User: A loop tyrosine beside two aspartates marks this site on the DUF2185 domain-containing protein. How does the nanobody meet it?

Target: MQFSHISAEQGQWIASACSSADPSTVVAQVPVGYERYVRILHPALDENDQLVSWGTVAKSRNHIITAADLFETVAGLDAQGDPVEEDAWVDTDLPLDQLPEDQWQSLIDTLTVDETEDQKYVVGLWAGYAFIEGGERIQIEQEPDPTLSDEENREAYETALAHAQKPAFGPEVLNSAPLELGGGYRNYHLFEADAQFLAEPLWAQTADGAQRQRPALAFSADHRWMLSTEPYDDCTILGGPASLIEAVLKNPNLETIEVGQFTRIGHSNE

Starting nanobody: DVQLVESGGGLVQPGGSLRLSCAASESIRRIRLLAWYRQGPGEQRELVAVISSSKNIEYADSVKGRFTISRDNAKNMVYLLMSNLRPEDTAVYYCNRYGGSPWGQGTQVTVSS

Reply: That is the target's Tyr232, approached by the binder's CDR1 and CDR2 loops, with numbering sequential along each chain. All structures here are modelled, and the binding effects are estimates untested by experiment.

User: Does p.Arg29Glu + p.Ser54Thr reduce the binder's predicted affinity?

Reply: Yes, predicted affinity decreases. In CDR1, Arg29 forms a salt bridge with target Asp93 and lies against Glu47; in CDR2, Ser54 hydrogen-bonds to the backbone of target Asp97. The mutant has no reliable placement. Glutamate may be repelled by those acids, but the swaps' effects cannot be separated.

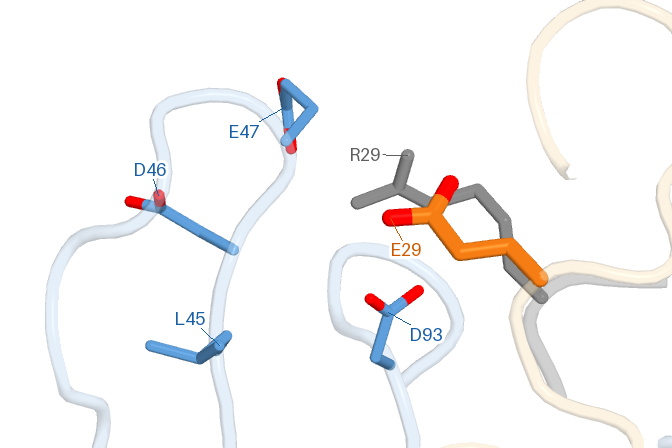
p.Arg29Glu overlaid on the earlier pose near target Glu47 and Asp93, with the old side chain gray, the new orange and target residues blue. In every panel, a dashed line is a polar contact in that particular model; the text follows the consensus of the predictions, so the two can differ.

User: Tell me whether p.Ser54Ile gains or loses affinity.

Reply: It is predicted to lose affinity, and its pose is uncertain. Isoleucine lacks serine's hydroxyl and adds branched bulk, which may fit poorly against the backbone of target Asp97.

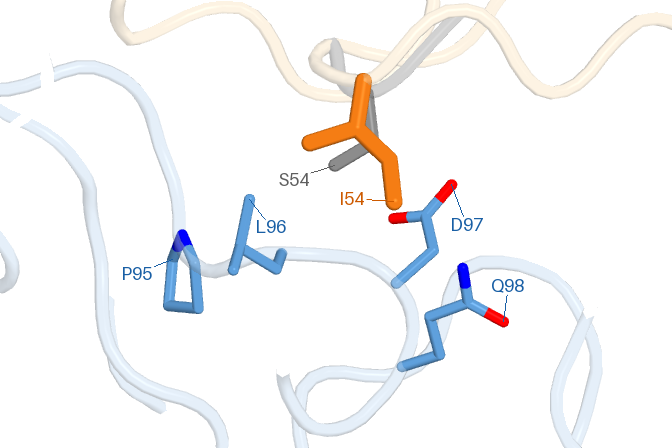
p.Ser54Ile near target Leu96 and Asp97.

User: Would you expect p.Arg32Tyr to help the binder engage?

Reply: No, it should hinder engagement. Arg32 in CDR1 pairs with target Glu72, rests on Leu94 and hydrogen-bonds to the Tyr232 backbone. No dependable pose emerges with tyrosine, which offers bulk but cannot replace the charge.

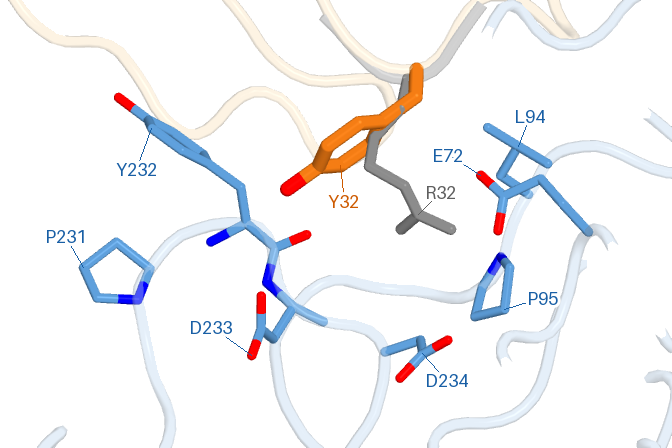
p.Arg32Tyr overlaid on the earlier pose near target Glu72, Leu94 and Tyr232.

User: Relative to the running best, would p.Arg29His raise or lower binding?

Reply: Lower it, the predictions suggest, again without a settled pose. Histidine is shorter and mostly neutral, so it probably cannot maintain arginine's salt bridge to target Asp93 or its hydrogen bond to the Asp46 backbone.

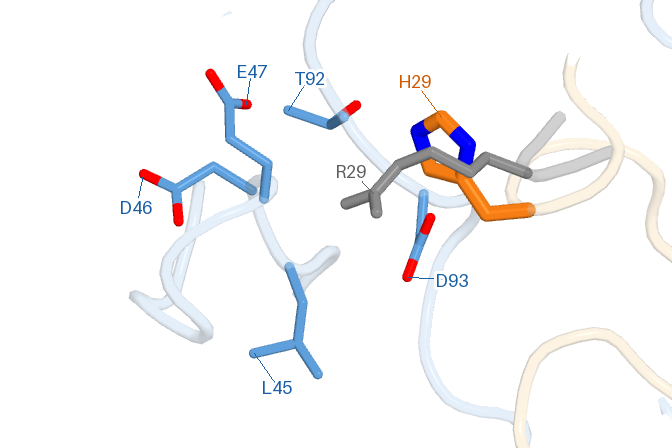
p.Arg29His overlaid on the earlier pose near target Asp46 and Asp93.

User: Does p.Tyr59His reduce affinity?

Reply: No, predicted affinity increases, making this the running best. Tyr59 in CDR2 sits against target Ala130, which histidine only grazes, so the local contact does not explain the gain. Elsewhere, binder framework residues Ser17 and Ser83 pick up contacts with target Tyr157 and Leu161, respectively.

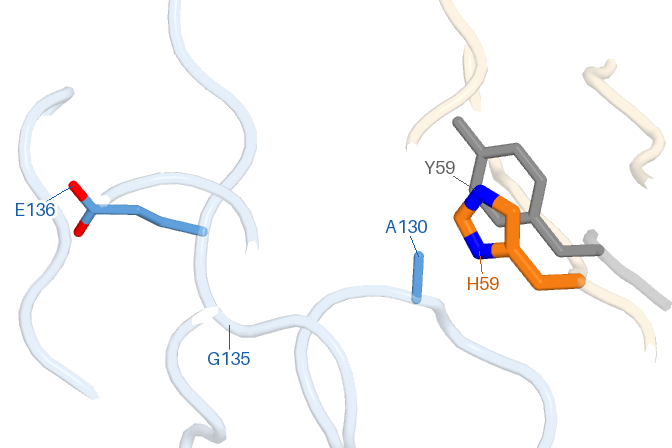
p.Tyr59His near target Ala130 and Glu136.

User: Tell me whether p.Val50Ile + p.Asn56Leu gains or loses affinity.

Reply: It gains predicted affinity, and both CDR2 swaps carry forward. Position 50 merely brushes target Tyr232 either way. Asn56 hydrogen-bonds to and touches target Asp97; leucine gives up the bond but nestles against Asp97, Trp126, Tyr129, Pro231 and Tyr232. Covering that largely aromatic patch plausibly helps, though neither swap is isolated. The pose also shifts, and binder Glu58 regains a salt bridge with target Arg186.

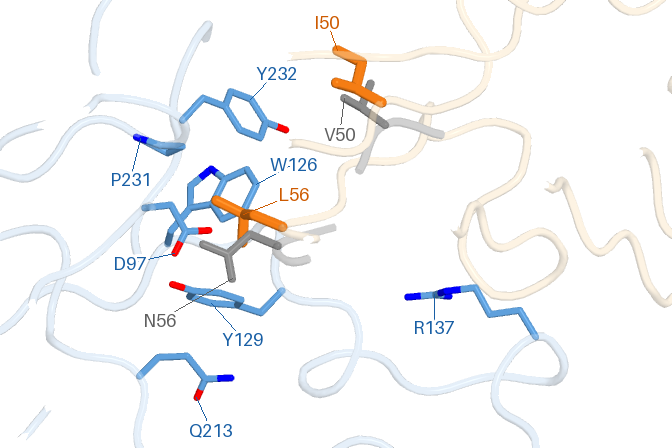
p.Val50Ile + p.Asn56Leu with target Asp97, Trp126, Tyr129 and Tyr232.

User: Would you expect p.Arg30Lys + p.Arg97Lys to help engagement?

Reply: No, it should hinder it greatly. Arg30 in CDR1 lies across target Leu77, Gly81 and Val90. Lysine retains only Val90 of these, adding hydrogen bonds to the Val90 and Thr92 backbones. In CDR3, Lys97 preserves arginine's contacts with target Gln80 and Asp82. Keeping the charges appears insufficient, though either swap could be responsible.

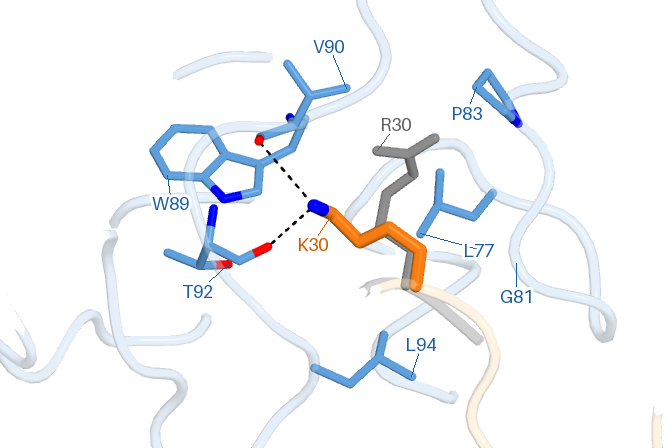
p.Arg30Lys near target Leu77, Val90 and Thr92.

User: Would p.His59Tyr raise or lower binding relative to the running best?

Reply: Raise it substantially, in the predictions, so this becomes the running best. His59 now has no stable target contact, while tyrosine reaches target Ala130 again. In the binder framework, Ser83 gains a hydrogen bond to the backbone of target Ile138, and Arg86 a salt bridge with target Glu136. Since histidine is favored earlier, the preference probably depends on Ile50, Leu56 and the shifted pose.

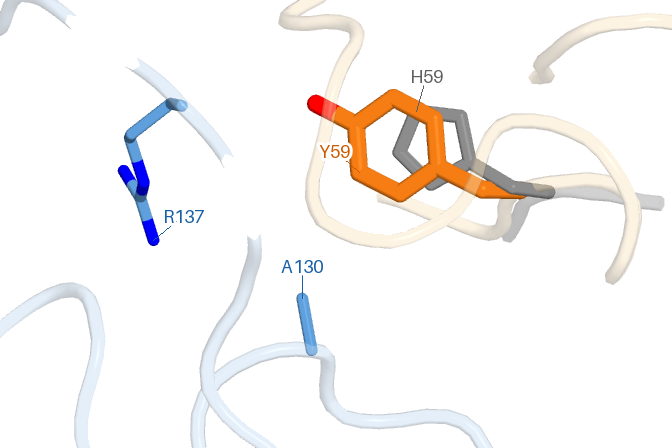
p.His59Tyr near target Ala130 and Arg137.

User: Does p.Tyr98Arg reduce affinity?

Reply: Yes, predicted affinity decreases. Tyr98 in CDR3 makes no lasting target contact, and arginine only skims target Gln80. Meanwhile, binder Gly65 loses its backbone hydrogen bonds to target Glu136 and Arg137, and binder Ser83 its bond to Ile138. Those distant losses may matter more than the added charge.

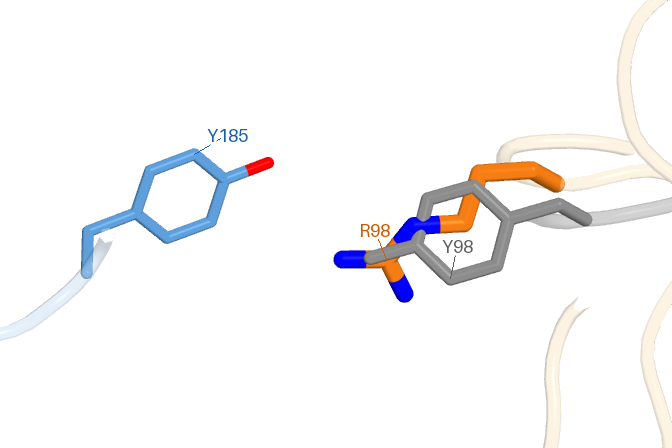
p.Tyr98Arg with target Tyr185.

User: Tell me whether p.Lys55Leu gains or loses affinity.

Reply: It is expected to lose affinity. Lys55 in CDR2 makes glancing contact with target Asp97, and leucine finds no consistent partner. The same framework bonds from binder Gly65 and Ser83 disappear. Losing a positive charge near an acid may contribute, but the local contacts explain little.

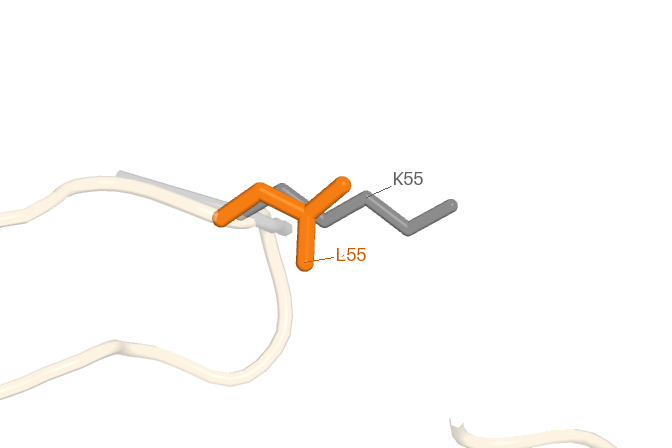
p.Lys55Leu, with no target residue close enough to draw.

User: Would you expect p.Arg29Val + p.Glu58Ser to help engagement?

Reply: No, it should hinder it severely, and no convincing pose remains. Arg29 pairs with target Asp93. Glu58 in CDR2 pairs with target Arg186, lies on Trp126 and hydrogen-bonds to Tyr232. Neither short, neutral replacement can form a salt bridge, a plausible cause, though their shares are unknown.

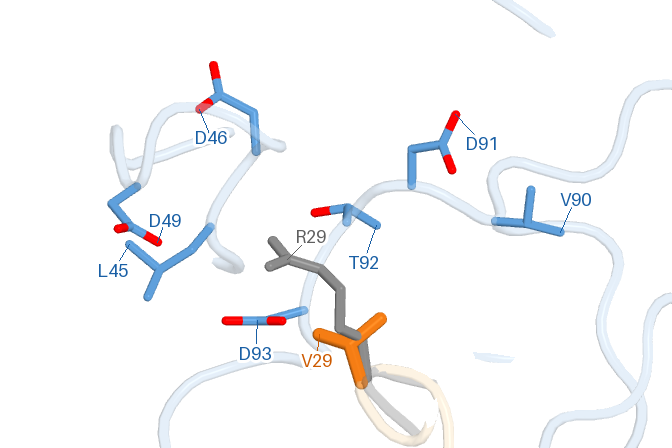
p.Arg29Val overlaid on the earlier pose near target Asp46 and Asp93.

User: Relative to the running best, would p.Lys55Gly + p.Leu56Asn raise or lower binding?

Reply: Lower it sharply, as modelled. Position 55 trades a faint contact with target Asp97 for one with Arg137. Asn56 still touches target Asp97, Tyr129 and Tyr232, but loses Trp126 and Pro231. The binder shifts, gaining some contacts but breaking its Glu58 salt bridge and Gly65 backbone bonds. This fits a preference for leucine, although glycine could also loosen the loop.

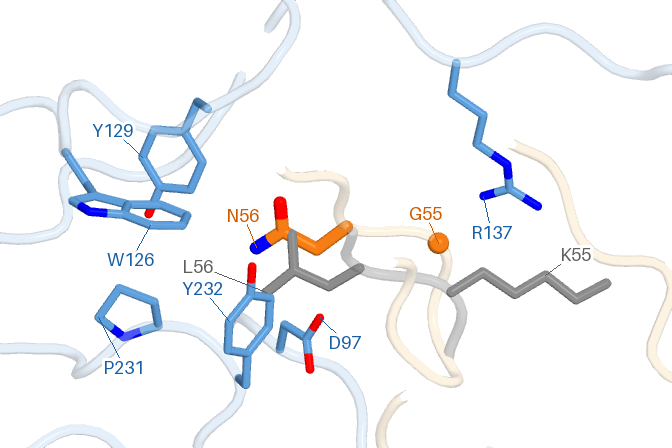
p.Lys55Gly + p.Leu56Asn with target Trp126, Tyr129, Arg137 and Tyr232.

User: Does p.Ile57Ala + p.Glu58Met reduce affinity?

Reply: Yes, predicted affinity falls steeply. CDR2 position 57 stays at the fringe of target Trp126, Gly128 and Tyr232. Met58 lies against target Trp126 and Tyr232, but lacks glutamate's salt bridge to Arg186 and hydrogen bond to Tyr232. Nonpolar contact seems a poor substitute, although the alanine may share responsibility.

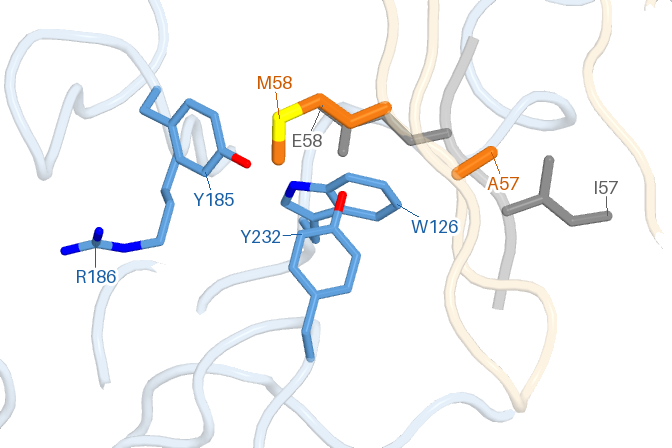
p.Ile57Ala + p.Glu58Met near target Trp126, Arg186 and Tyr232.

User: Tell me whether p.Ser53Asn gains or loses affinity.

Reply: It loses a great deal of predicted affinity. Ser53 in CDR2 touches target Leu94; asparagine keeps that and adds hydrogen bonds to the Leu94 and Pro95 backbones. However, binder Ser83 and Arg86 lose their links to target Ile138 and Glu136. Perhaps the larger side chain gains local bonds at the expense of the wider fit.

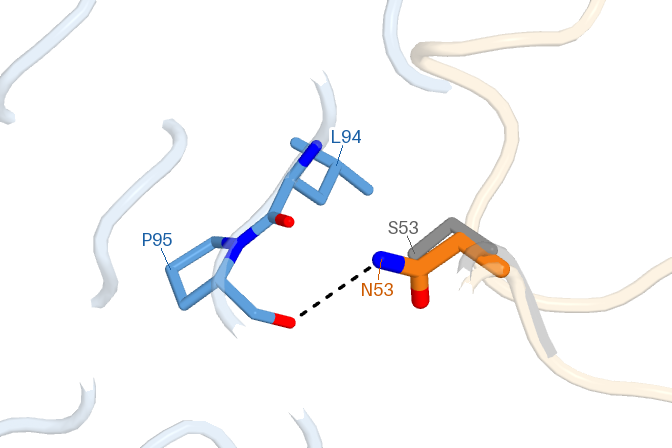
p.Ser53Asn beside target Leu94 and Pro95.

User: Would you expect p.Arg30Ser to help engagement?

Reply: No, it should hinder it. Serine keeps the hydrogen bond to the backbone of target Gly81 but loses Leu77 and Val90, and the framework bonds from binder Gly65 and Ser83 vanish. Lysine also misses Leu77, suggesting that arginine's reach and flat tip matter.

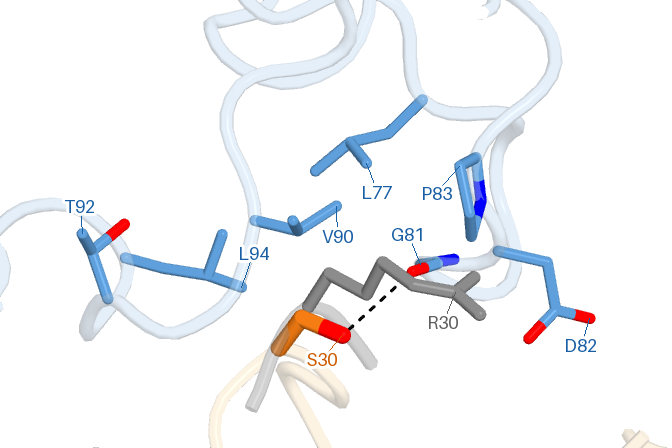
p.Arg30Ser near target Leu77, Gly81 and Val90.

User: Which design comes out best, and what does this target want?

Reply: The best carries p.Val50Ile + p.Asn56Leu, with Tyr59 restored. It has a confidently modelled interface and is predicted to bind far better than the start.

Final nanobody: DVQLVESGGGLVQPGGSLRLSCAASESIRRIRLLAWYRQGPGEQRELVAIISSSKLIEYADSVKGRFTISRDNAKNMVYLLMSNLRPEDTAVYYCNRYGGSPWGQGTQVTVSS

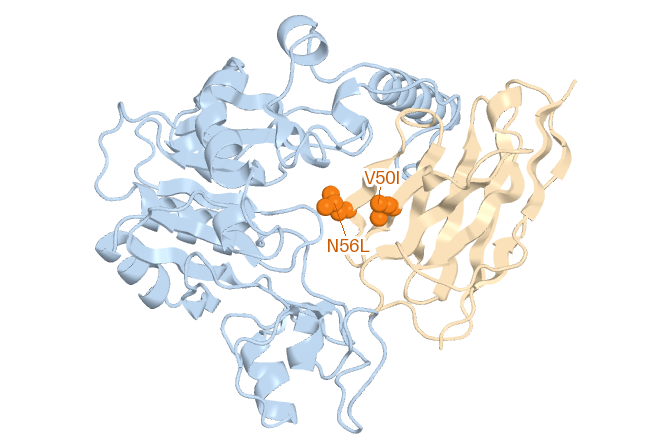
The final complex, with the target pale blue, the binder pale orange and side chains that differ from the start as orange spheres.

The predictions favor CDR1 arginines: Arg29 at target Asp93, Arg30 across target Leu77 and Val90, and Arg32 at target Glu72 and Asp234. Binder Arg97 supplies another positive charge at target Asp82.

In CDR2, they favor small serines at 53 and 54, lysine at 55, and hydrophobic Leu56, alongside Ile50, on the patch around target Trp126 and Tyr232. Acidic Glu58 suits target Arg186, and in this setting Tyr59 suits target Ala130. Support for positions 50, 56, 58 and 97 comes only from paired swaps.

Avoid replacing the CDR1 arginines, enlarging those serines or neutralizing Glu58. Be wary, too, of swaps that add a local contact while the framework loses its hold on target Glu136 to Ile138.